Interviewer: The target is an OmpR/PhoB-type domain-containing protein from Thauera, and the starting design is an 89-residue minibinder.

Target sequence: MSFHLDLNTSTLSSSDGRNLKLPCEEALLLGQLARAPHTEFSSLALVAIVAPLGEDPELSRMHAHLYRLRQKLVALDRRMVIAPGQRLTYFYAGPAIHVTASCVGT

Starting binder: MKKKKKKKALKEIKKSEKEGKKLQKEAKDASPEIRGMIAKRLKIIKSGYEEVKEIDDDFSKEEEKLMKHYVFHAKDIVSFIEQLVKLSQ

Here is the predicted structure of the unmutated complex.
Amino acid sequence: MSFHLDLNTSTLSSSDGRNLKLPCEEALLLGQLARAPHTEFSSLALVAIVAPLGEDPELSRMHAHLYRLRQKLVALDRRMVIAPGQRLTYFYAGPAIHVTASCVGT
Amino acid sequence: MKKKKKKKALKEIKKSEKEGKKLQKEAKDASPEIRGMIAKRLKIIKSGYEEVKEIDDDFSKEEEKLMKHYVFHAKDIVSFIEQLVKLSQ
């Protein structure tokens, strides 16, 4: 089973033909985490991806995005895990996801 | 005012730890792998509690932000444990 995340369309697809459209924030979070599996990213770094200002409401929103993303990933493949780590971190610990990034706006 | 905010943060993290332990009991018959993941996450909540406890009562704005991150991280860990319990059933 292979997986592909297209950040241009915010679409996560699997080789068995399933496609999952993600909200932009969920796609950005997954893109960051999946490019470096098992690498722990701080909650501050993740908040900055979805909310550049990093205010308290933004931390709550990042947490909500992460929760919803987890639910969708587990429904697709139970091995697609975003785990909480040490010292306020999170990491992707699942099957490889090939990530295609947006071209710079031209 | 600062001491009251720190005490509230510690109370929230302790509440998360208690909920996580309750969920751990619900998964006592789960596979060793799932039980191990739950146990590891409970240790992370406890470690976060100790980190916040060591912050001075006269904490900075940066330390206040850090305490909020620990509170939300603990809540996220509980949600993750709950998910593991559901997968074990």

Where is the site?

Designer: It spans a helical surface, including the target's L59, H63 and R70, and a strand-and-loop stretch from V81 to Y90. The binder lies against it with its third helix, helped by its second. All structures and binding effects here are predictions from computer models, not measurements.

Interviewer: The first candidate mutates the binder with Y70M, H73I and L87V. What happens?

Designer: It is predicted to bind far worse than the start. Originally, all three residues touch the target, with H73 hydrogen-bonding to the backbone of target G85 and T89. The candidate cannot be placed reliably, so the cause is unclear.

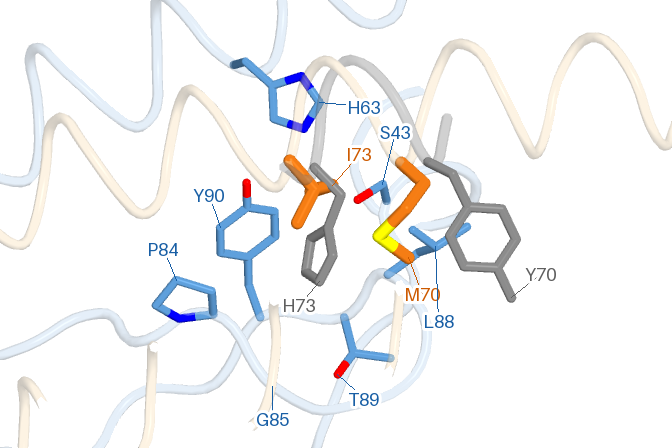
H73I and Y70M near target L88, T89 and Y90, with old side chains gray, new ones orange and target residues blue. These views use one predicted model apiece and draw its polar contacts as dashes; a bond that most other predictions lack is treated as absent in the text.

Interviewer: What about H73W alone?

Designer: Predicted affinity falls. Tryptophan lies along target Q86, R87, L88 and Y90 but gives up histidine's backbone hydrogen bonds. New bonds elsewhere apparently do not compensate, and the start remains the incumbent, the best design so far.

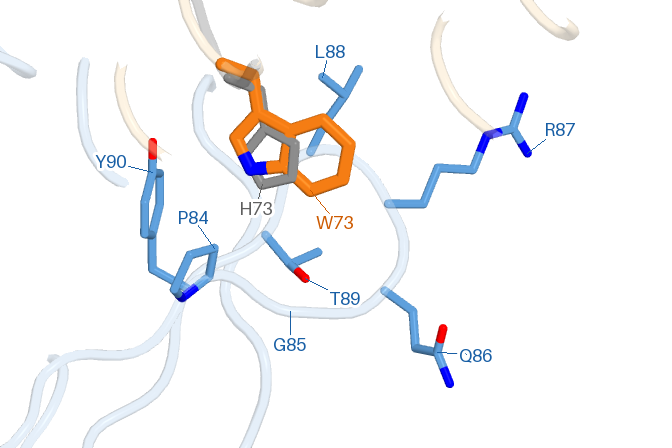
H73W beside the target's G85 to Y90 stretch.

Interviewer: And K75E, I77D and L87M together?

Designer: They bring a large predicted loss, with no dependable placement. Binder I77 originally rests against target P84, so aspartate may put a charge where a nonpolar group belongs, but the mutations cannot be separated.

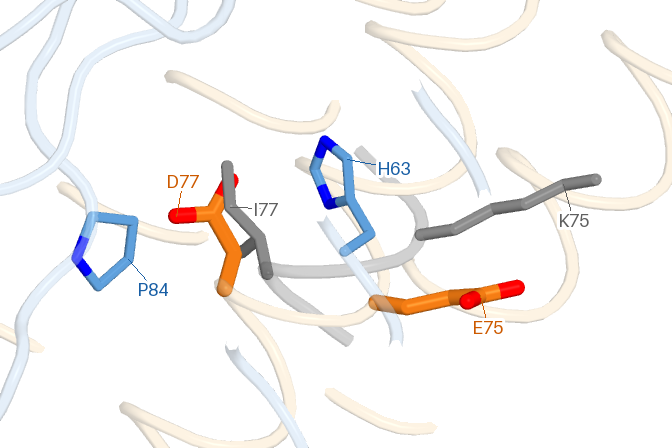
I77D and K75E with target P84 and H63.

Interviewer: How does D76F fare?

Designer: It is predicted to bind better and becomes the incumbent. Aspartate makes a salt bridge with target R70 and hydrogen-bonds to target H63. Phenylalanine instead nestles among target L66, R70, I82, P84 and Y90, while binder S79 and Q83 pick up hydrogen bonds to that arginine. Filling this largely hydrophobic pocket seems worth more than the charge pair.

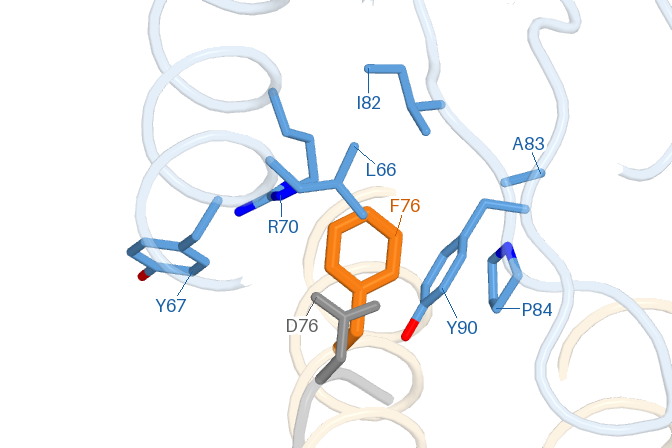
D76F among target L66, R70, I82, P84 and Y90.

Interviewer: What does F80L do to that incumbent?

Designer: Predicted affinity drops sharply. Phenylalanine covers target V81, A83 and P84, whereas leucine reaches only the proline. Binder R41 also loses its hydrogen bond to that proline's backbone. The broad ring probably helps seat this whole edge.

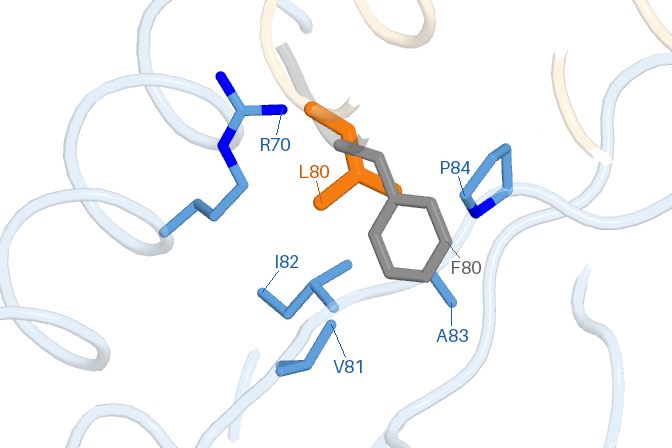
F80L beside target V81, A83 and P84.

Interviewer: And F76I?

Designer: It is predicted to weaken binding. Isoleucine keeps target L66, R70 and Y90 and meets H63 and Y67, but loses I82 and P84. It appears too short to span the pocket.

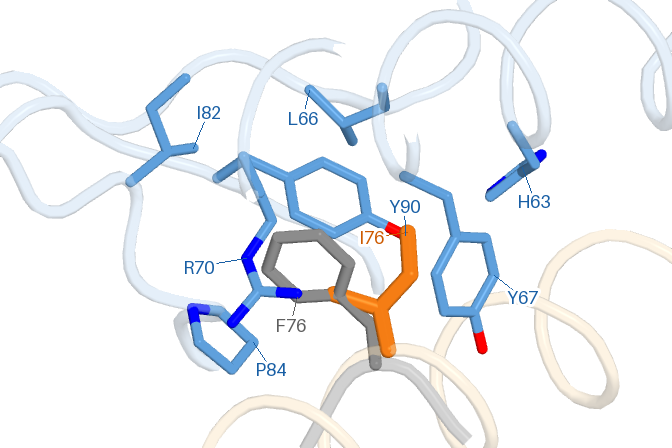
F76I with target H63, L66, Y67, I82 and P84.

Interviewer: What about F72I?

Designer: Predicted affinity is lower. The ring touches target H63 and Y90, while isoleucine touches H63 and L59. A branched side chain may cover this surface less well than a flat one.

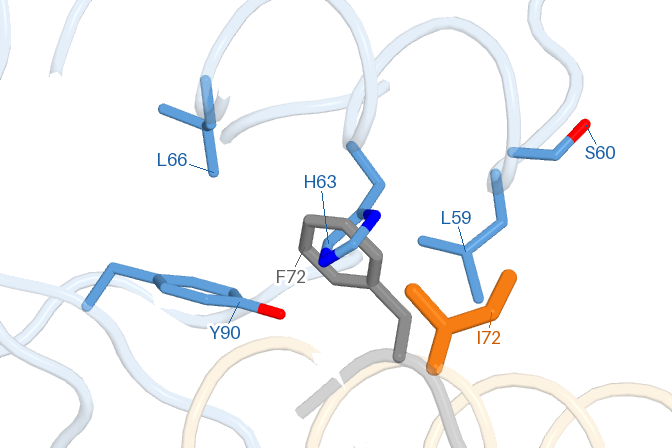
F72I near target L59, H63 and Y90.

Interviewer: How does F76L compare with the incumbent?

Designer: It is predicted to bind much worse. Leucine meets target L66, Y67 and Y90 but loses R70, I82 and P84. Hydrophobicity alone seems insufficient without the ring's reach.

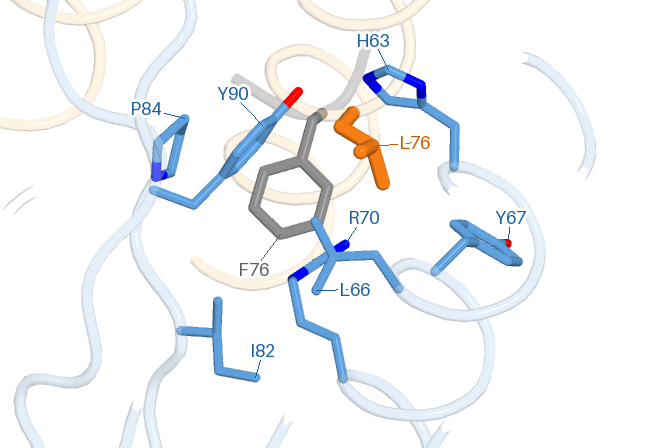
F76L with target L66, Y67, I82, P84 and Y90.

Interviewer: Suppose Y70F and F72Y come together?

Designer: Predicted affinity rises, and both carry forward. Binder position 70 keeps its contact with target L88. Binder Y72 lies across target L59, S60 and H63, its backbone hydrogen-bonding to the histidine. Binder E51 also reaches target R87, though binder H73 loses its bond to target G85. Neither mutation can be credited alone.

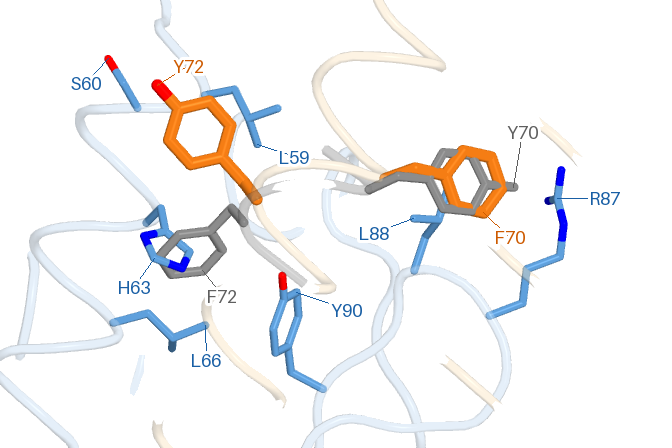
F72Y and Y70F with target L59, S60, H63 and L88.

Interviewer: What follows from R41W with F76V?

Designer: A large predicted loss. Tryptophan rests against target A83 and P84 but lacks arginine's hydrogen bond to the proline's backbone. Valine retains only target H63 and Y90, leaving much of the pocket. That fits the other aliphatic replacements at 76, though either mutation could contribute.

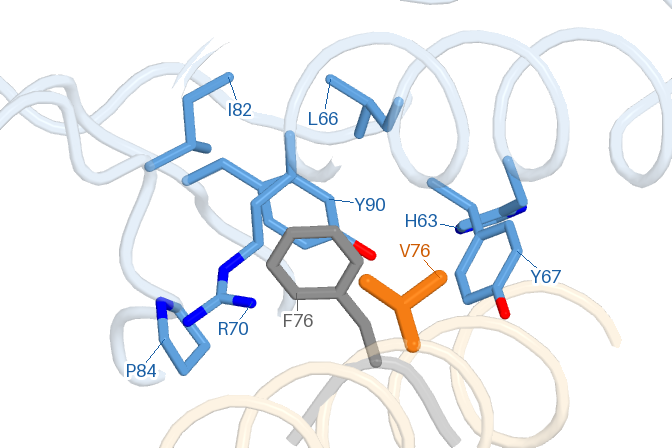
F76V with target H63, L66, I82, P84 and Y90.

Interviewer: And H73F?

Designer: Predicted affinity is essentially unchanged, so the incumbent stays. Phenylalanine loses the hydrogen bond to target T89 but keeps L88 and Y90 and adds P84 and R87. A modestly sized ring may recover in packing what it loses in bonding, which bulkier tryptophan apparently does not in the starting design.

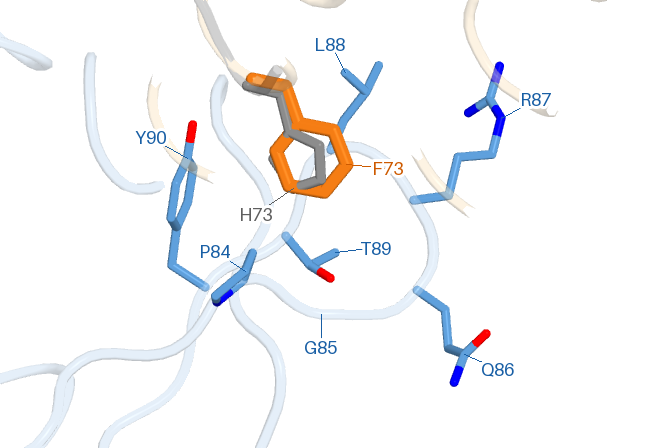
H73F among target P84, R87, L88, T89 and Y90.

Interviewer: What about K75E by itself?

Designer: It is predicted to bind about as well, and is not kept. Lysine only grazes target H63 and glutamate makes no lasting contact, so the charge here seems to matter little.

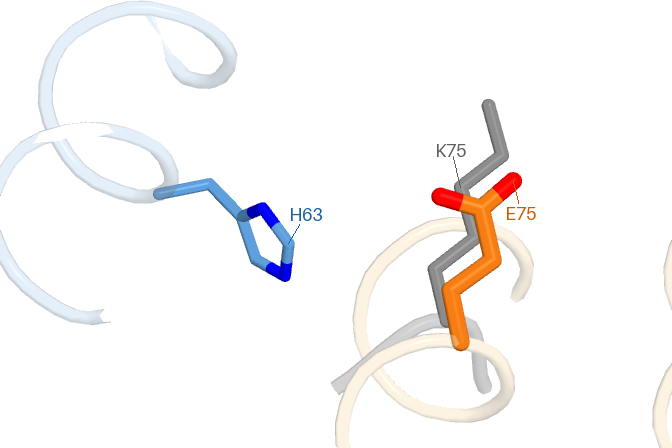
K75E near target H63.

Interviewer: How about K75R, Q83K and L87R?

Designer: Together they are predicted to weaken binding. Binder R75 gains a backbone hydrogen bond to target Y67, and binder K83 trades contact with target R70 for a bond to target Q71. Binder R87 sits close to target R78, where leucine makes only light contact. Repulsion between the arginines is a plausible cost, but is not isolated.

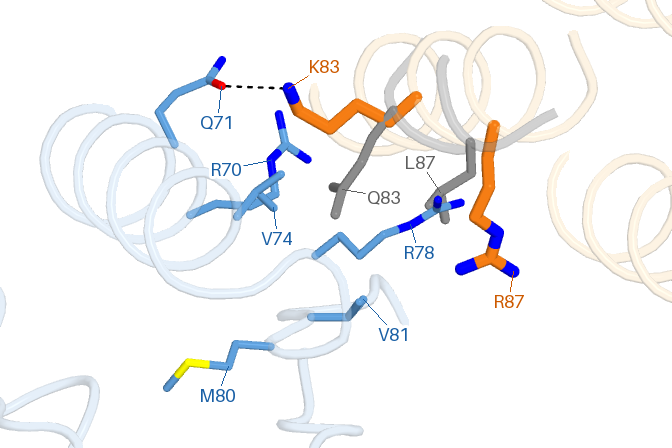
Q83K and L87R near target R70, Q71 and R78.

Interviewer: And F70Y, H73L and F80V?

Designer: Predicted affinity is far lower, and the models give no trustworthy arrangement. The incumbent's H73 bonds to target T89 and its F80 covers target V81, A83 and P84. Losing both rings may be responsible, but there are no new contacts to check.

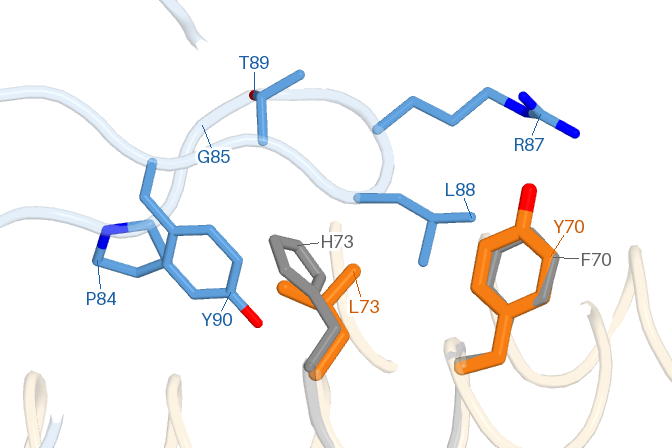
H73L and F70Y, laid onto the earlier design's pose, near target L88, T89 and Y90.

Interviewer: What do R41S, F70S and Y72F do?

Designer: The candidate is predicted to bind worse. Binder F72 keeps tyrosine's contacts, which points suspicion at the serines. Binder S41 only brushes target P84, without arginine's hydrogen bond, and binder S70 scarcely reaches target L88. The salt bridge from binder E51 to target R87 also disappears.

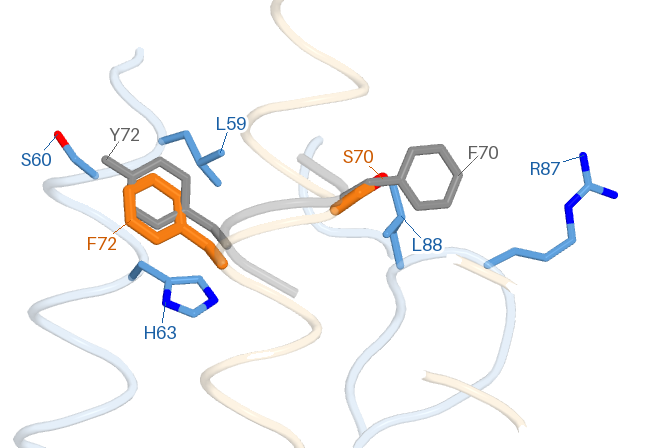
Y72F and F70S with target L59, S60, H63 and L88.

Interviewer: What about F59Y, K68E and H69Q?

Designer: They give a predicted gain and form the new incumbent. Binder position 59, in a loop, stays off the target. Binder E68 settles against target L59, which lysine only skims. Binder Q69 keeps histidine's contacts with target S43, L44, L59 and L88, minus the hydrogen bond to the serine. Binder F76 gains a backbone bond to target R70. The helix may sit more snugly, but no single mutation is shown to be the cause.

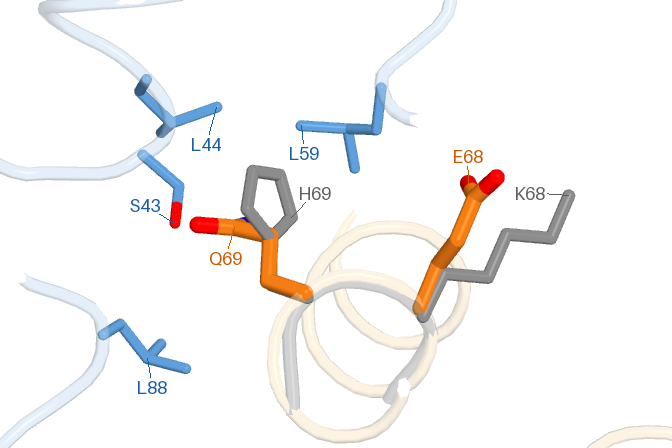
H69Q and K68E near target S43, L44, L59 and L88.

Interviewer: And E68I with H73L?

Designer: Predicted affinity falls steeply. Isoleucine still touches target L59. Leucine keeps target L88 and Y90 but loses P84 and the bond to T89, and binder F76 loses its bond to target R70. Unlike phenylalanine, leucine seems to offer no compensating contact, though E68I may contribute.

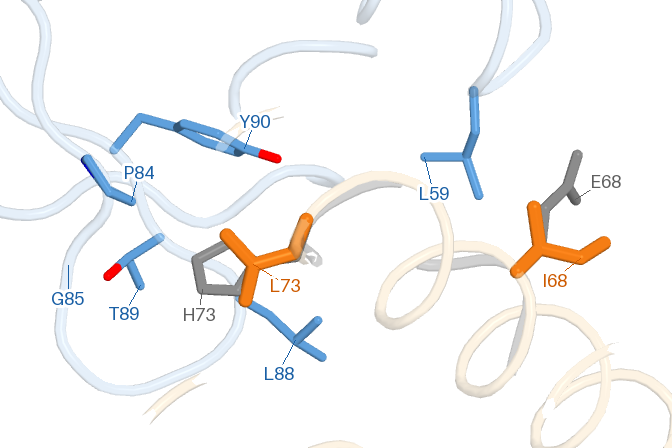
H73L and E68I with target L59, P84, L88, T89 and Y90.

Interviewer: How do E51R and Y72W fare?

Designer: They are predicted to bind worse than the incumbent. Arginine cannot keep glutamate's salt bridge with the positive target R87, and tryptophan keeps target S60 and H63 but leaves L59. Either could explain it.

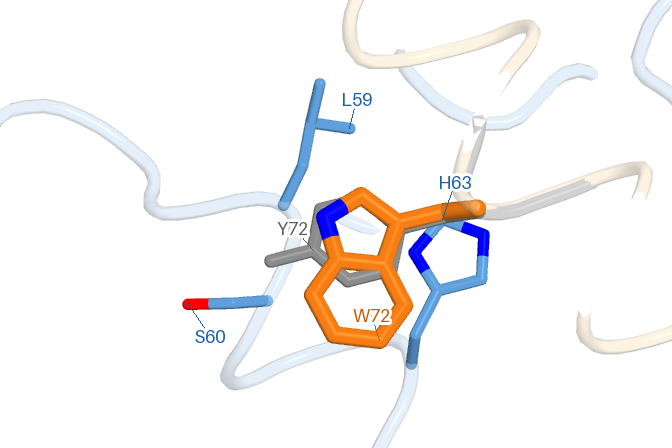
Y72W beside target L59, S60 and H63.

Interviewer: And K40R, E51M and L87W?

Designer: The predicted loss is large. None of the new side chains holds onto the target. Binder position 40 loses a glancing contact with target Q86, position 51 its salt bridge, and position 87 its contact with target R78. Binder F76's bond to target R70 goes too, so the cost may be shared.

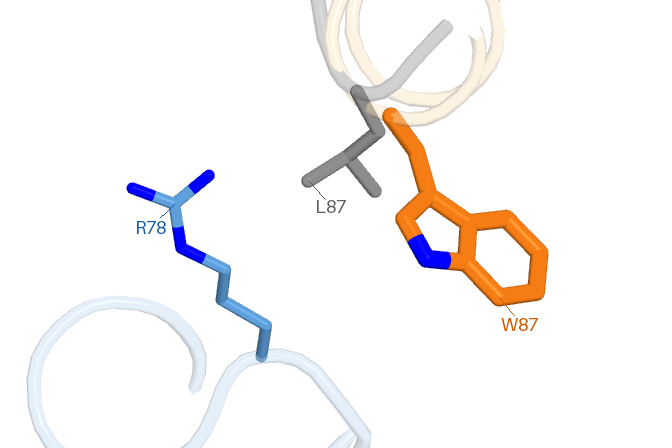
L87W near target R78.

Interviewer: Which design comes out best overall?

Designer: The incumbent carrying F59Y, K68E, H69Q, Y70F, F72Y and D76F. It is predicted to bind far better than the start, and its interface is modelled with confidence.

Final binder: MKKKKKKKALKEIKKSEKEGKKLQKEAKDASPEIRGMIAKRLKIIKSGYEEVKEIDDDYSKEEEKLMEQFVYHAKFIVSFIEQLVKLSQ

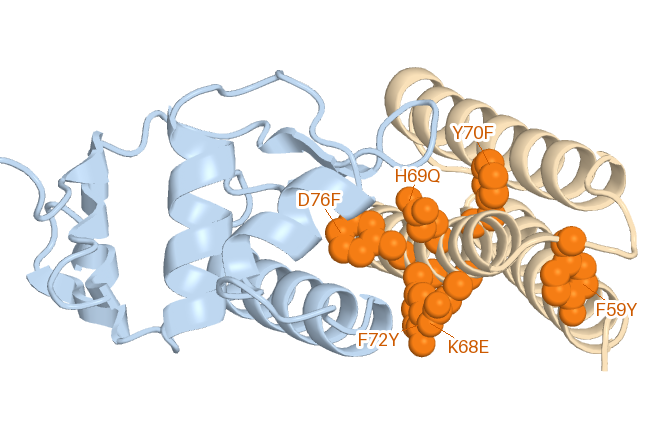
The final complex, with the target pale blue, the binder pale orange and side chains that differ from the start as orange spheres.

Interviewer: So what does this target want from a binder?

Designer: The predictions favor a row of rings along the third helix. The clearest preferences are phenylalanine at binder position 76, filling the pocket between target L66, I82, P84 and Y90, and phenylalanine at 80, covering target V81, A83 and P84. They also favor an aromatic residue at 72, with tyrosine in the best design, and histidine or phenylalanine at 73, against target L88 and Y90.

Evidence from combined mutations is less certain, but supports keeping binder R41 for its bond to the target backbone, E51 opposite target R87, F70 against target L88, a nonpolar residue at 77, and E68 with Q69 near target L59. Binder position 75 tolerates either charge.

The predictions argue against smaller aliphatic side chains at 72, 76 and 80 and tryptophan at 73, and more tentatively against leucine or isoleucine at 73 and positive charges facing target R78 or R87.